The binder, a nanobody, covered a β-strand surface of an HMA domain-containing protein, together with a neighbouring tryptophan-bearing loop and a proline-rich stretch beyond the strands. All structures and binding effects described here were computed rather than measured, and may be mistaken.

Target sequence: MTQLEVLYRYEQHPTEAAMLALGNAREVYGVRRIHIDKEWKTILVEYDATRLNKQVVSQLLRRAGVDLVEEMPLIPPQPPAETPATSAAPAAPAK

Starting nanobody: QVQLVESGGGLVQPGRSLRLSCAASGYSSPILIMAWYRQAPGKQRELVASITITGRPNYADSVKGRFTISRDNGKNTVYLQMNSLKPEDTAVYYCNVYLSPYWGQGTQVTVSS

Co-folded model of the target and the binder:
Amino acid sequence: MTQLEVLYRYEQHPTEAAMLALGNAREVYGVRRIHIDKEWKTILVEYDATRLNKQVVSQLLRRAGVDLVEEMPLIPPQPPAETPATSAAPAAPAK
Amino acid sequence: QVQLVESGGGLVQPGRSLRLSCAASGYSSPILIMAWYRQAPGKQRELVASITITGRPNYADSVKGRFTISRDNGKNTVYLQMNSLKPEDTAVYYCNVYLSPYWGQGTQVTVSS
């Protein structure tokens, strides 16, 4: 059994009807866990890659009523470069 | 209201170990992905390790085999076990919740003779 994860961003918060329909999505053979972060509008699905693929997972979420916008990388990107050289780099400065 | 507090840094000799902790508060939903970054003097902040809510880790090549990220979902806390420390690991270490714009103050790690 090969467990994979996929992370999506959504735009509109799921309705209560969509949240209930996600319970049905968990009953689909191969879906293991569905985690929702309402703070940052993301949803992570753990699934069995021998049974499903992420295209099917995204379809299940959309059919349940989740307003998916994009797939997000599971590995966070490097932070933006706006200030790293000038921000309080904690070099051992002269005291 | 989201807060991140790093701790566990210090001054150690090469080859020694440190364990960093990061407590996240102010979240009402599960935190899906937490990460450690570091910033050395004169360098850009770089990703060191990340971990998903299911416990799947990722590491930068420079720390693989020496560092271990872990998390306690019940406490919204992420840890970084740093073994076999080298002088090039010297940096301020920051934790961050993926997609959050909030950063803590960081914790200084200095590895020198």

Residues are numbered sequentially along each chain, not by an antibody scheme. Each step edited the baseline, the best nanobody up to that point, and edits were carried forward only where stated.

## Step 1: positions 52 and 98

Changing threonine 52 to lysine (CDR2) and tyrosine 98 to methionine (CDR3) appeared detrimental to predicted binding. Lys52 replaced a hydrogen bond to target Glu5 with a salt bridge and reached target Leu74. Tyr98 had lain against target Leu7, Pro73, Pro76 and Pro77 and hydrogen-bonded to the Pro73 backbone, whereas Met98 kept only Pro76. That loss may have outweighed the new charge pair.

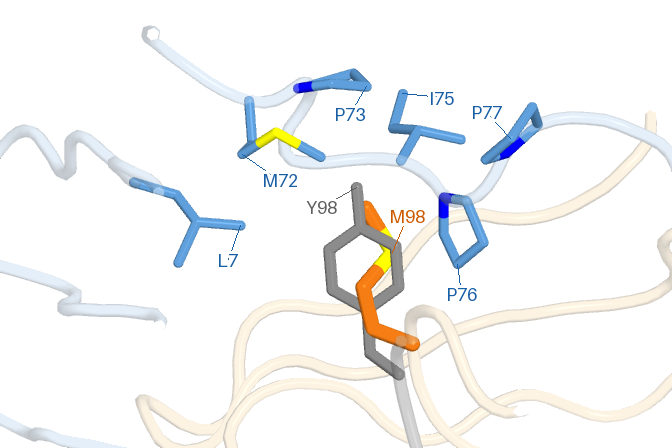
Tyrosine 98 to methionine near target Leu7, Pro73, Pro76 and Pro77, with the old side chain gray, the new one orange and target residues blue. Throughout, dashed lines are the polar contacts of just the one model drawn; only those that persist from model to model count as bonds in the text.

## Step 2: positions 33 and 98

With isoleucine 33 to tyrosine (CDR1) and tyrosine 98 to histidine, predicted binding was far weaker than the baseline's. Ile33 had touched target Leu74 and Pro76, so both edits altered the face meeting the proline-rich stretch. The variant could not be placed reliably, leaving its contacts unknown.

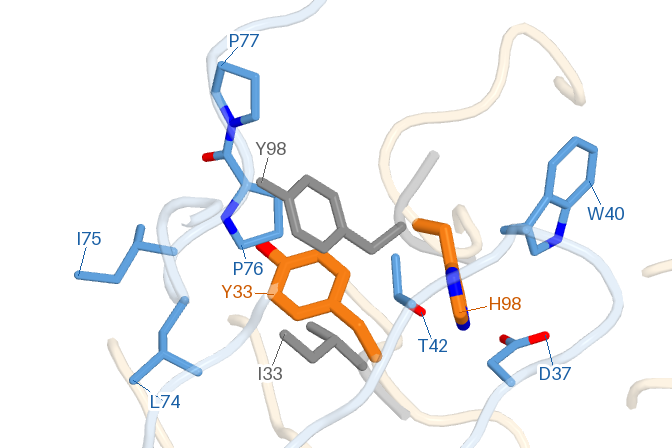
Isoleucine 33 to tyrosine and tyrosine 98 to histidine, overlaid on the baseline pose near target Leu74, Pro76 and Pro77.

## Step 3: positions 30 and 56

On a first assessment, proline 30 to asparagine (CDR1) with arginine 56 to serine (CDR2) seemed neutral for predicted binding. Position 30 only grazed the target in either form. Arg56 had bonded to the backbone of target Gln3 and rested on Glu5, while Ser56 hydrogen-bonded to Glu5, perhaps an even exchange. Neither edit was kept.

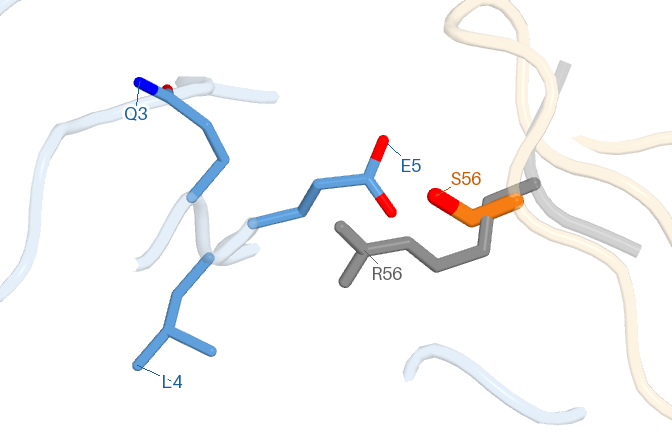
Arginine 56 to serine beside target Gln3, Leu4 and Glu5.

## Step 4: positions 33 and 98

Modelling isoleucine 33 to leucine with tyrosine 98 to histidine suggested much poorer binding. Leu33 held target Pro76 but lost Leu74. His98 touched target Met72 and Pro76, without the tyrosine's other packing or its backbone bond, and binder Tyr37 lost its bond to the target Pro77 backbone. The smaller, more polar ring probably covered the prolines less well.

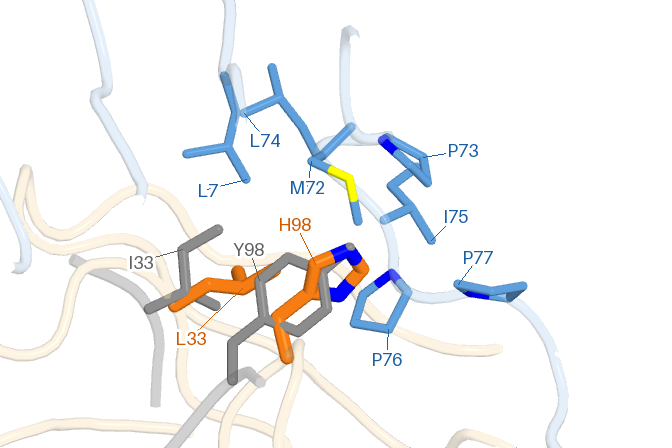
Isoleucine 33 to leucine and tyrosine 98 to histidine near target Met72, Pro73, Leu74 and Pro76.

## Step 5: positions 100 and 102

Serine 100 to aspartate with tyrosine 102 to threonine, both in CDR3, appeared beneficial to predicted binding. Both original residues had leaned on target Trp40. Asp100 still did, while Thr102 made no persistent contact, so the contacts did not explain the gain. This variant became the baseline.

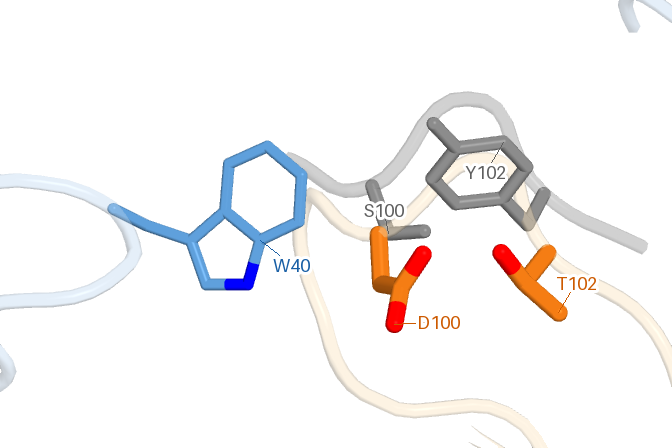
Serine 100 to aspartate and tyrosine 102 to threonine beside target Trp40.

## Step 6: positions 54 and 99

Against the new baseline, threonine 54 to isoleucine (CDR2) with leucine 99 to glutamate (CDR3) was predicted to bind far more weakly. Ile54 touched target Glu5 and Glu46 but could not reproduce the threonine's hydrogen bond to Glu5. Glu99 kept target Trp40 and lost Met72. A hydrocarbon among acids and a charge at a nonpolar site were both plausible liabilities.

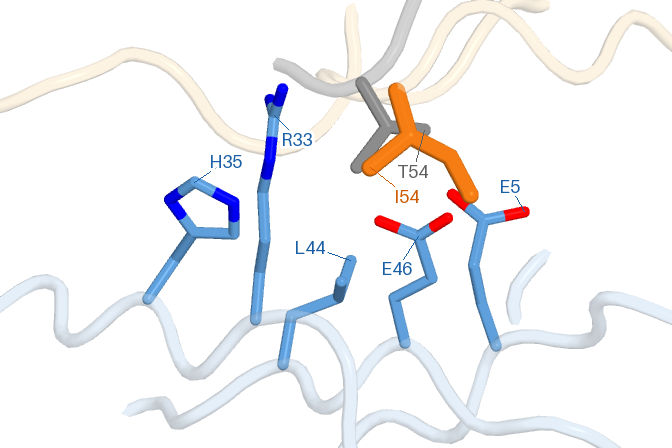
Threonine 54 to isoleucine near target Glu5, His35 and Glu46.

## Step 7: positions 54 and 100

Threonine 54 to asparagine with aspartate 100 to threonine seemed, in the model, to help binding. Asn54 retained the hydrogen bond to target Glu5 and added one to His35, as suits an amide that can both donate and accept. Thr100 stayed against target Trp40, and binder Arg56 gained a salt bridge to target Glu46, although some contacts elsewhere lapsed. Both edits were carried forward, their separate contributions unresolved.

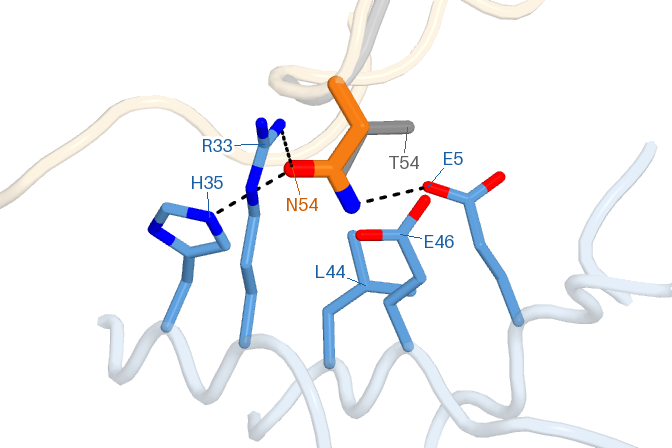
Threonine 54 to asparagine near target Glu5, His35 and Glu46.

## Step 8: positions 52 and 98

Evaluation of threonine 52 to glutamate with tyrosine 98 to isoleucine predicted much poorer binding. No dependable pose emerged. By inference, Glu52 would have brought a like charge toward target Glu5, the threonine's hydrogen-bond partner, while Ile98 lacked the ring and hydroxyl that had met the proline-rich stretch.

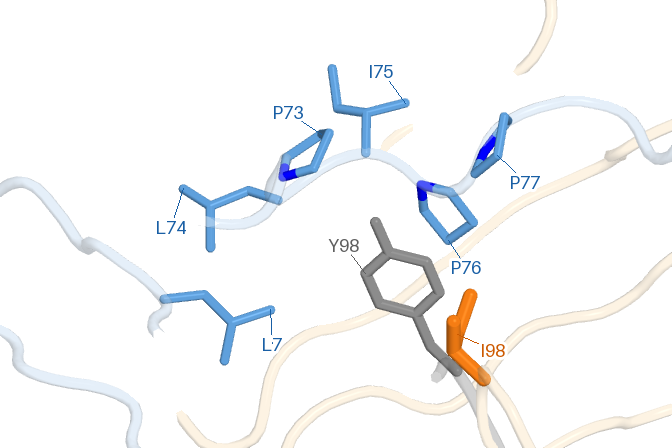
Tyrosine 98 to isoleucine, overlaid on the baseline pose near target Leu7, Pro73, Pro76 and Pro77.

## Step 9: positions 54 and 98

Asparagine 54 to glutamine with tyrosine 98 to isoleucine appeared strongly detrimental to predicted binding. The binding mode was again uncertain, so whether the longer amide could still bridge target Glu5 and His35 was unknown. Ile98, shared with the preceding step, was a likely contributor.

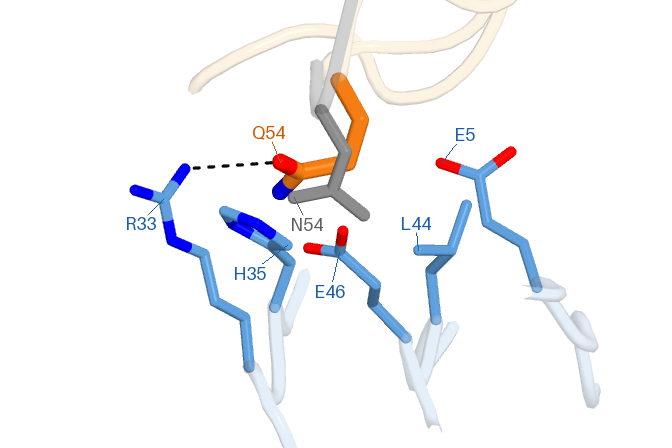
Asparagine 54 to glutamine near target Glu5, His35 and Glu46.

## Step 10: positions 29 and 52

Relative to the baseline, serine 29 to glutamine (CDR1) with threonine 52 to tyrosine gave far weaker computed binding. Ser29 had touched target Asp37 and bonded to the Lys38 backbone, whereas Gln29 only skimmed that loop. Tyr52 reached target Leu74 but lost the hydrogen bond to Glu5. Its bulk may have disturbed its neighbours, since binder Ile33 lost target Leu74 and binder Asn54 traded its bond to target His35 for one to Glu46.

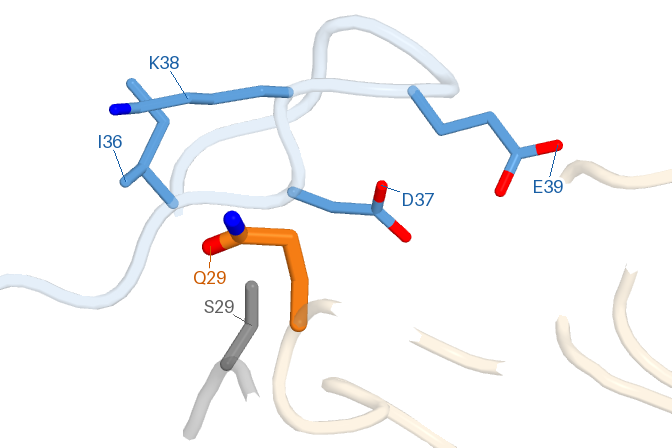
Serine 29 to glutamine beside target Ile36, Asp37 and Lys38.

## Step 11: positions 29 and 102

On assessment, serine 29 to glutamate with threonine 102 to tyrosine seemed to help predicted binding. Glu29 kept the bond to the target Lys38 backbone and lay along Asp37, Lys38 and Glu39, despite the like charge of Asp37. Tyr102, the starting residue restored, replaced a disengaged threonine, packing against target Trp40 and hydrogen-bonding to Glu39. Broader coverage of this loop probably accounted for the gain, and both edits entered the baseline.

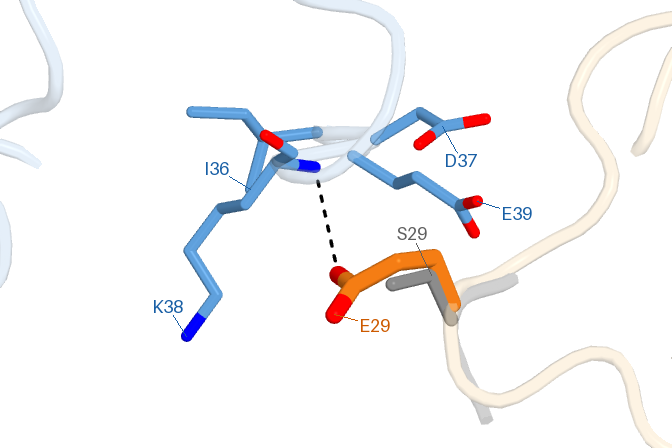
Serine 29 to glutamate beside target Asp37, Lys38 and Glu39, with the old binder overlaid on the new pose.

## Step 12: positions 29 and 102

Modelling glutamate 29 to lysine with tyrosine 102 to arginine suggested poorer binding. Lys29 had no lasting target contact. Arg102 formed a salt bridge with target Glu39 but gave up Trp40, and binder Tyr27 lost its hold on target Asp37 and Trp40. Matching the loop's acidic residues with positive charge apparently did not make up for the lost packing.

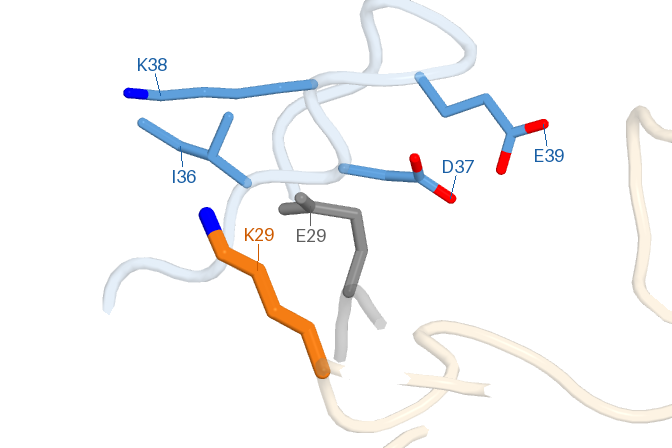
Glutamate 29 to lysine beside target Asp37, Lys38 and Glu39.

## Step 13: positions 54 and 99

Asparagine 54 to lysine with leucine 99 to phenylalanine appeared unfavourable for predicted binding. Lys54 lay against target Gln3, Glu5 and Glu46 without the asparagine's hydrogen bonds to Glu5 and His35. Phe99 kept the leucine's contacts with target Thr42 and Met72 and added Arg9, while binder Glu29 lost its backbone bond to target Lys38. The missing hydrogen bonds may have mattered more than the added surface.

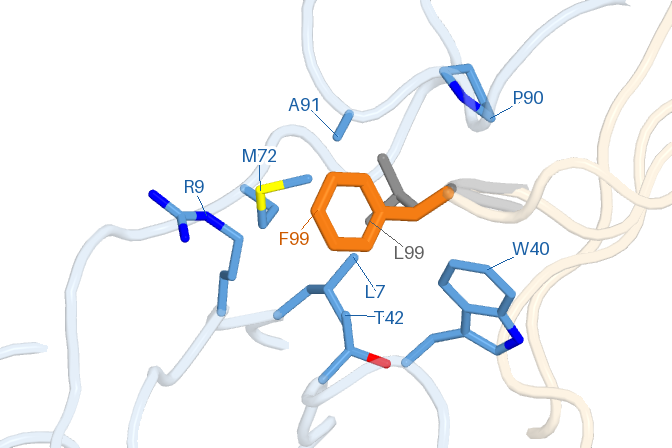
Leucine 99 to phenylalanine near target Arg9, Thr42 and Met72.

## Step 14: positions 27 and 98

Compared with the baseline, tyrosine 27 to serine (CDR1) with tyrosine 98 to leucine was predicted to be a far weaker binder. Tyr27 had bonded to target Asp37 and packed against Trp40, but Ser27 merely brushed Glu39. Leu98 retained only target Pro76, and binder Pro101 and Tyr102 both left target Trp40. Removing these rings probably loosened both the loop and the proline-rich stretch.

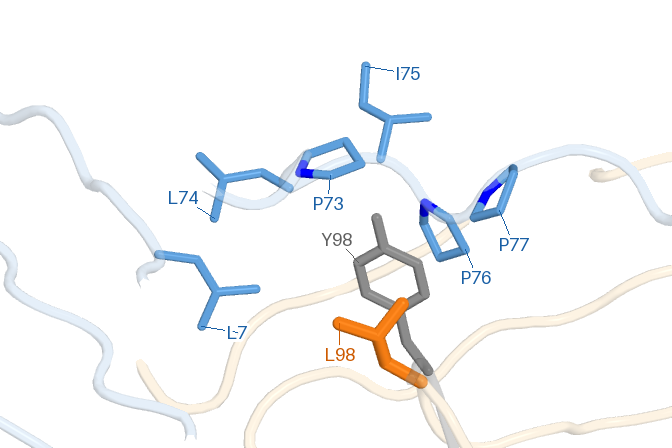
Tyrosine 98 to leucine near target Leu7, Pro73, Pro76 and Pro77.

## Step 15: positions 53 and 56

Isoleucine 53 to histidine with arginine 56 to methionine, both in CDR2, seemed to hurt predicted binding badly. His53 still met target His35, while Met56 scarcely reached Glu5, on which the arginine had rested. Binder Tyr27 lost its packing on target Asp37 and Trp40. Losing a polar partner for Glu5 may have contributed, but the local changes did not readily explain so large a drop.

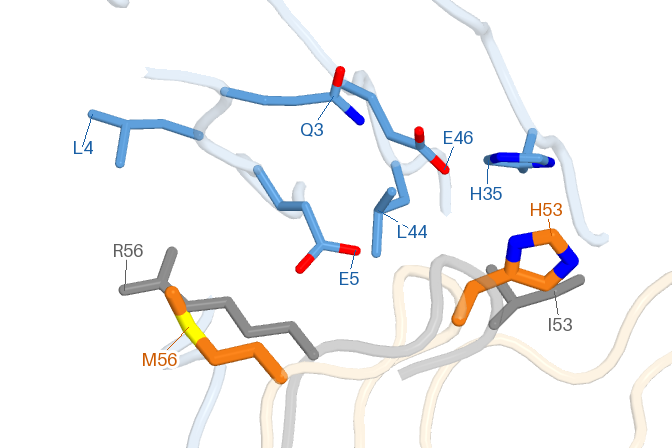
Isoleucine 53 to histidine and arginine 56 to methionine near target Glu5, His35 and Glu46.

## Step 16: positions 32 and 98

Calculations on leucine 32 to valine (CDR1) with tyrosine 98 to aspartate suggested much poorer binding. The complex could not be modelled with confidence. Leu32 had nestled among target His35, Asp37, Thr42 and Ile43, which a shorter valine might not reach, and Asp98 would have put a charge against a largely nonpolar surface.

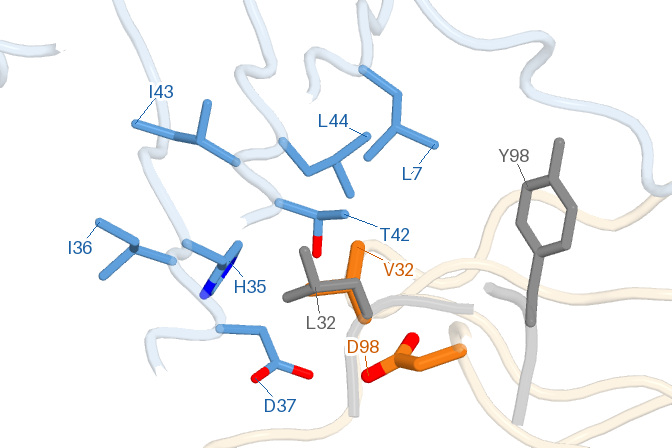
Leucine 32 to valine and tyrosine 98 to aspartate, overlaid on the baseline pose near target Leu7, His35, Asp37 and Thr42.

## Step 17: positions 33 and 98

Isoleucine 33 to serine with tyrosine 98 to serine appeared highly detrimental to predicted binding. No reliable placement was obtained. Small polar side chains presumably could not replace the packing of Ile33 on target Leu74 or of Tyr98 on target Leu7 and the prolines.

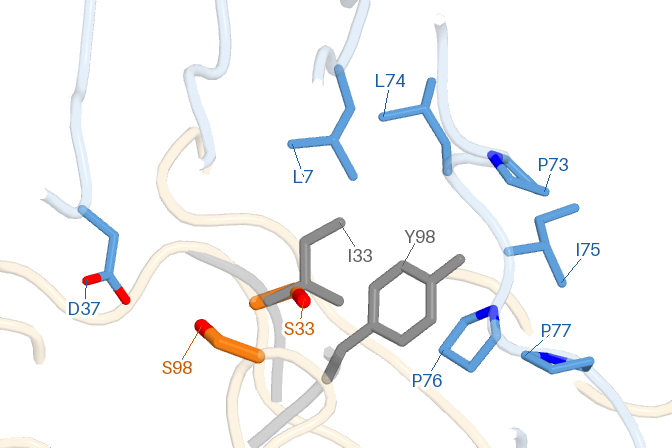
Isoleucine 33 to serine and tyrosine 98 to serine, overlaid on the baseline pose near target Leu7, Pro73, Leu74 and Pro76.

## Step 18: positions 35 and 53

Set against the baseline, alanine 35 to isoleucine (CDR1) with isoleucine 53 to proline gave far weaker predicted binding. Ile35 still touched target Pro76, and Pro53 kept target His35 while adding Leu44. However, the binder shifted, and its Tyr27 and Glu29 lost packing on the target's Trp40 loop. Extra bulk at 35 or a constrained backbone at 53 could have caused the movement.

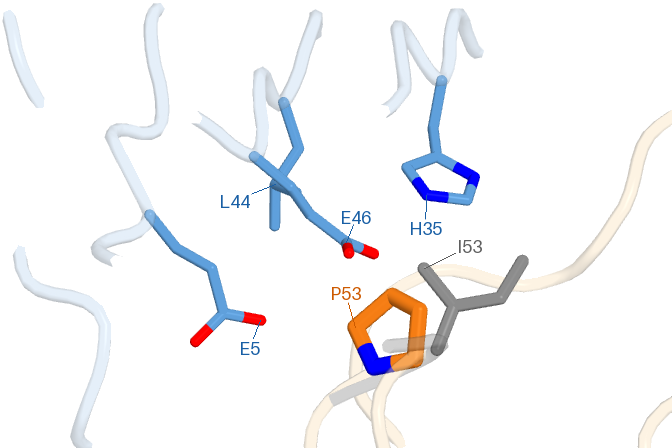
Isoleucine 53 to proline near target His35 and Leu44.

## Step 19: positions 32 and 35

Leucine 32 to asparagine with alanine 35 to tryptophan seemed, by prediction, to hurt binding severely. Asn32 exchanged the leucine's packing for contacts with target Leu7 and Leu44 and hydrogen bonds to Thr42 and the His35 backbone. Trp35 lost target Pro76 and only skirted Pro73 and Leu74. The binder moved, possibly to accommodate the large ring, and its Tyr27 and Glu29 parted from target Asp37.

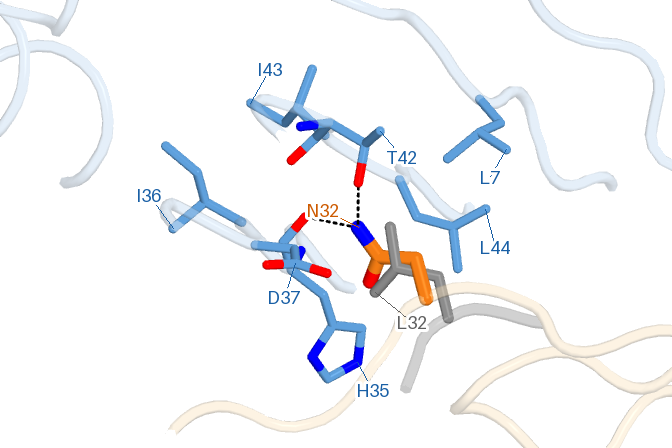
Leucine 32 to asparagine near target Leu7, His35, Thr42 and Leu44.

## The best design and the target's preferences

The best design came from step 11. It differed from the start by serine 29 to glutamate, threonine 54 to asparagine and serine 100 to threonine, and was predicted to bind far better, with a confidently modelled interface.

Final nanobody: QVQLVESGGGLVQPGRSLRLSCAASGYSEPILIMAWYRQAPGKQRELVASITINGRPNYADSVKGRFTISRDNGKNTVYLQMNSLKPEDTAVYYCNVYLTPYWGQGTQVTVSS

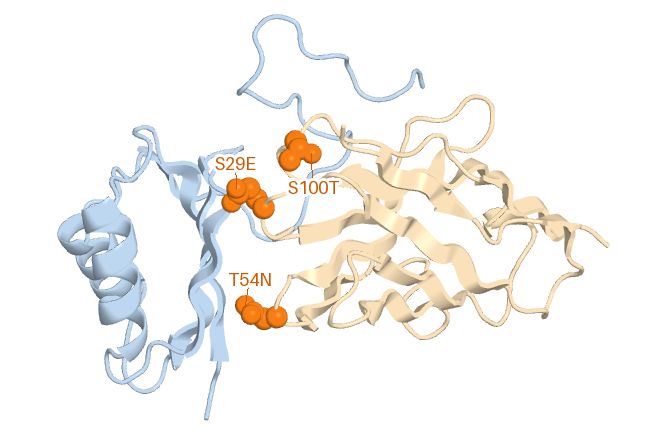
The final complex, with the target pale blue, the binder pale orange and side chains that differ from the start as orange spheres.

Because edits came in pairs, the preferences at individual positions remain inferences. The predictions most consistently favoured tyrosine at binder position 98, spanning target Leu7, Pro73, Pro76 and Pro77 and bonding to the Pro73 backbone; every variant replacing it fared worse. Nearby, they favoured isoleucine at 33 against target Leu74, a small alanine at 35 against Pro76, and leucine at 99 against Met72. The binder's framework residues Tyr37, Leu47 and Trp103 also held the proline-rich stretch but were never varied.

On the target's strands, the predictions favoured nonpolar binder residues Leu32 and Ile53 near His35, and compact hydrogen-bonding residues, Thr52 and Asn54, facing Glu5. Arginine or serine seemed acceptable at 56. Around the target's Asp37 to Trp40 loop, they favoured binder tyrosines at 27 and 102, glutamate at 29 and threonine at 100, although the gain in step 5 showed that Tyr102 was not indispensable.

The predictions disfavoured losing the ring at 98, enlarging 35 or 52, and giving up packing or hydrogen bonds for positive charges placed near the target's acidic residues.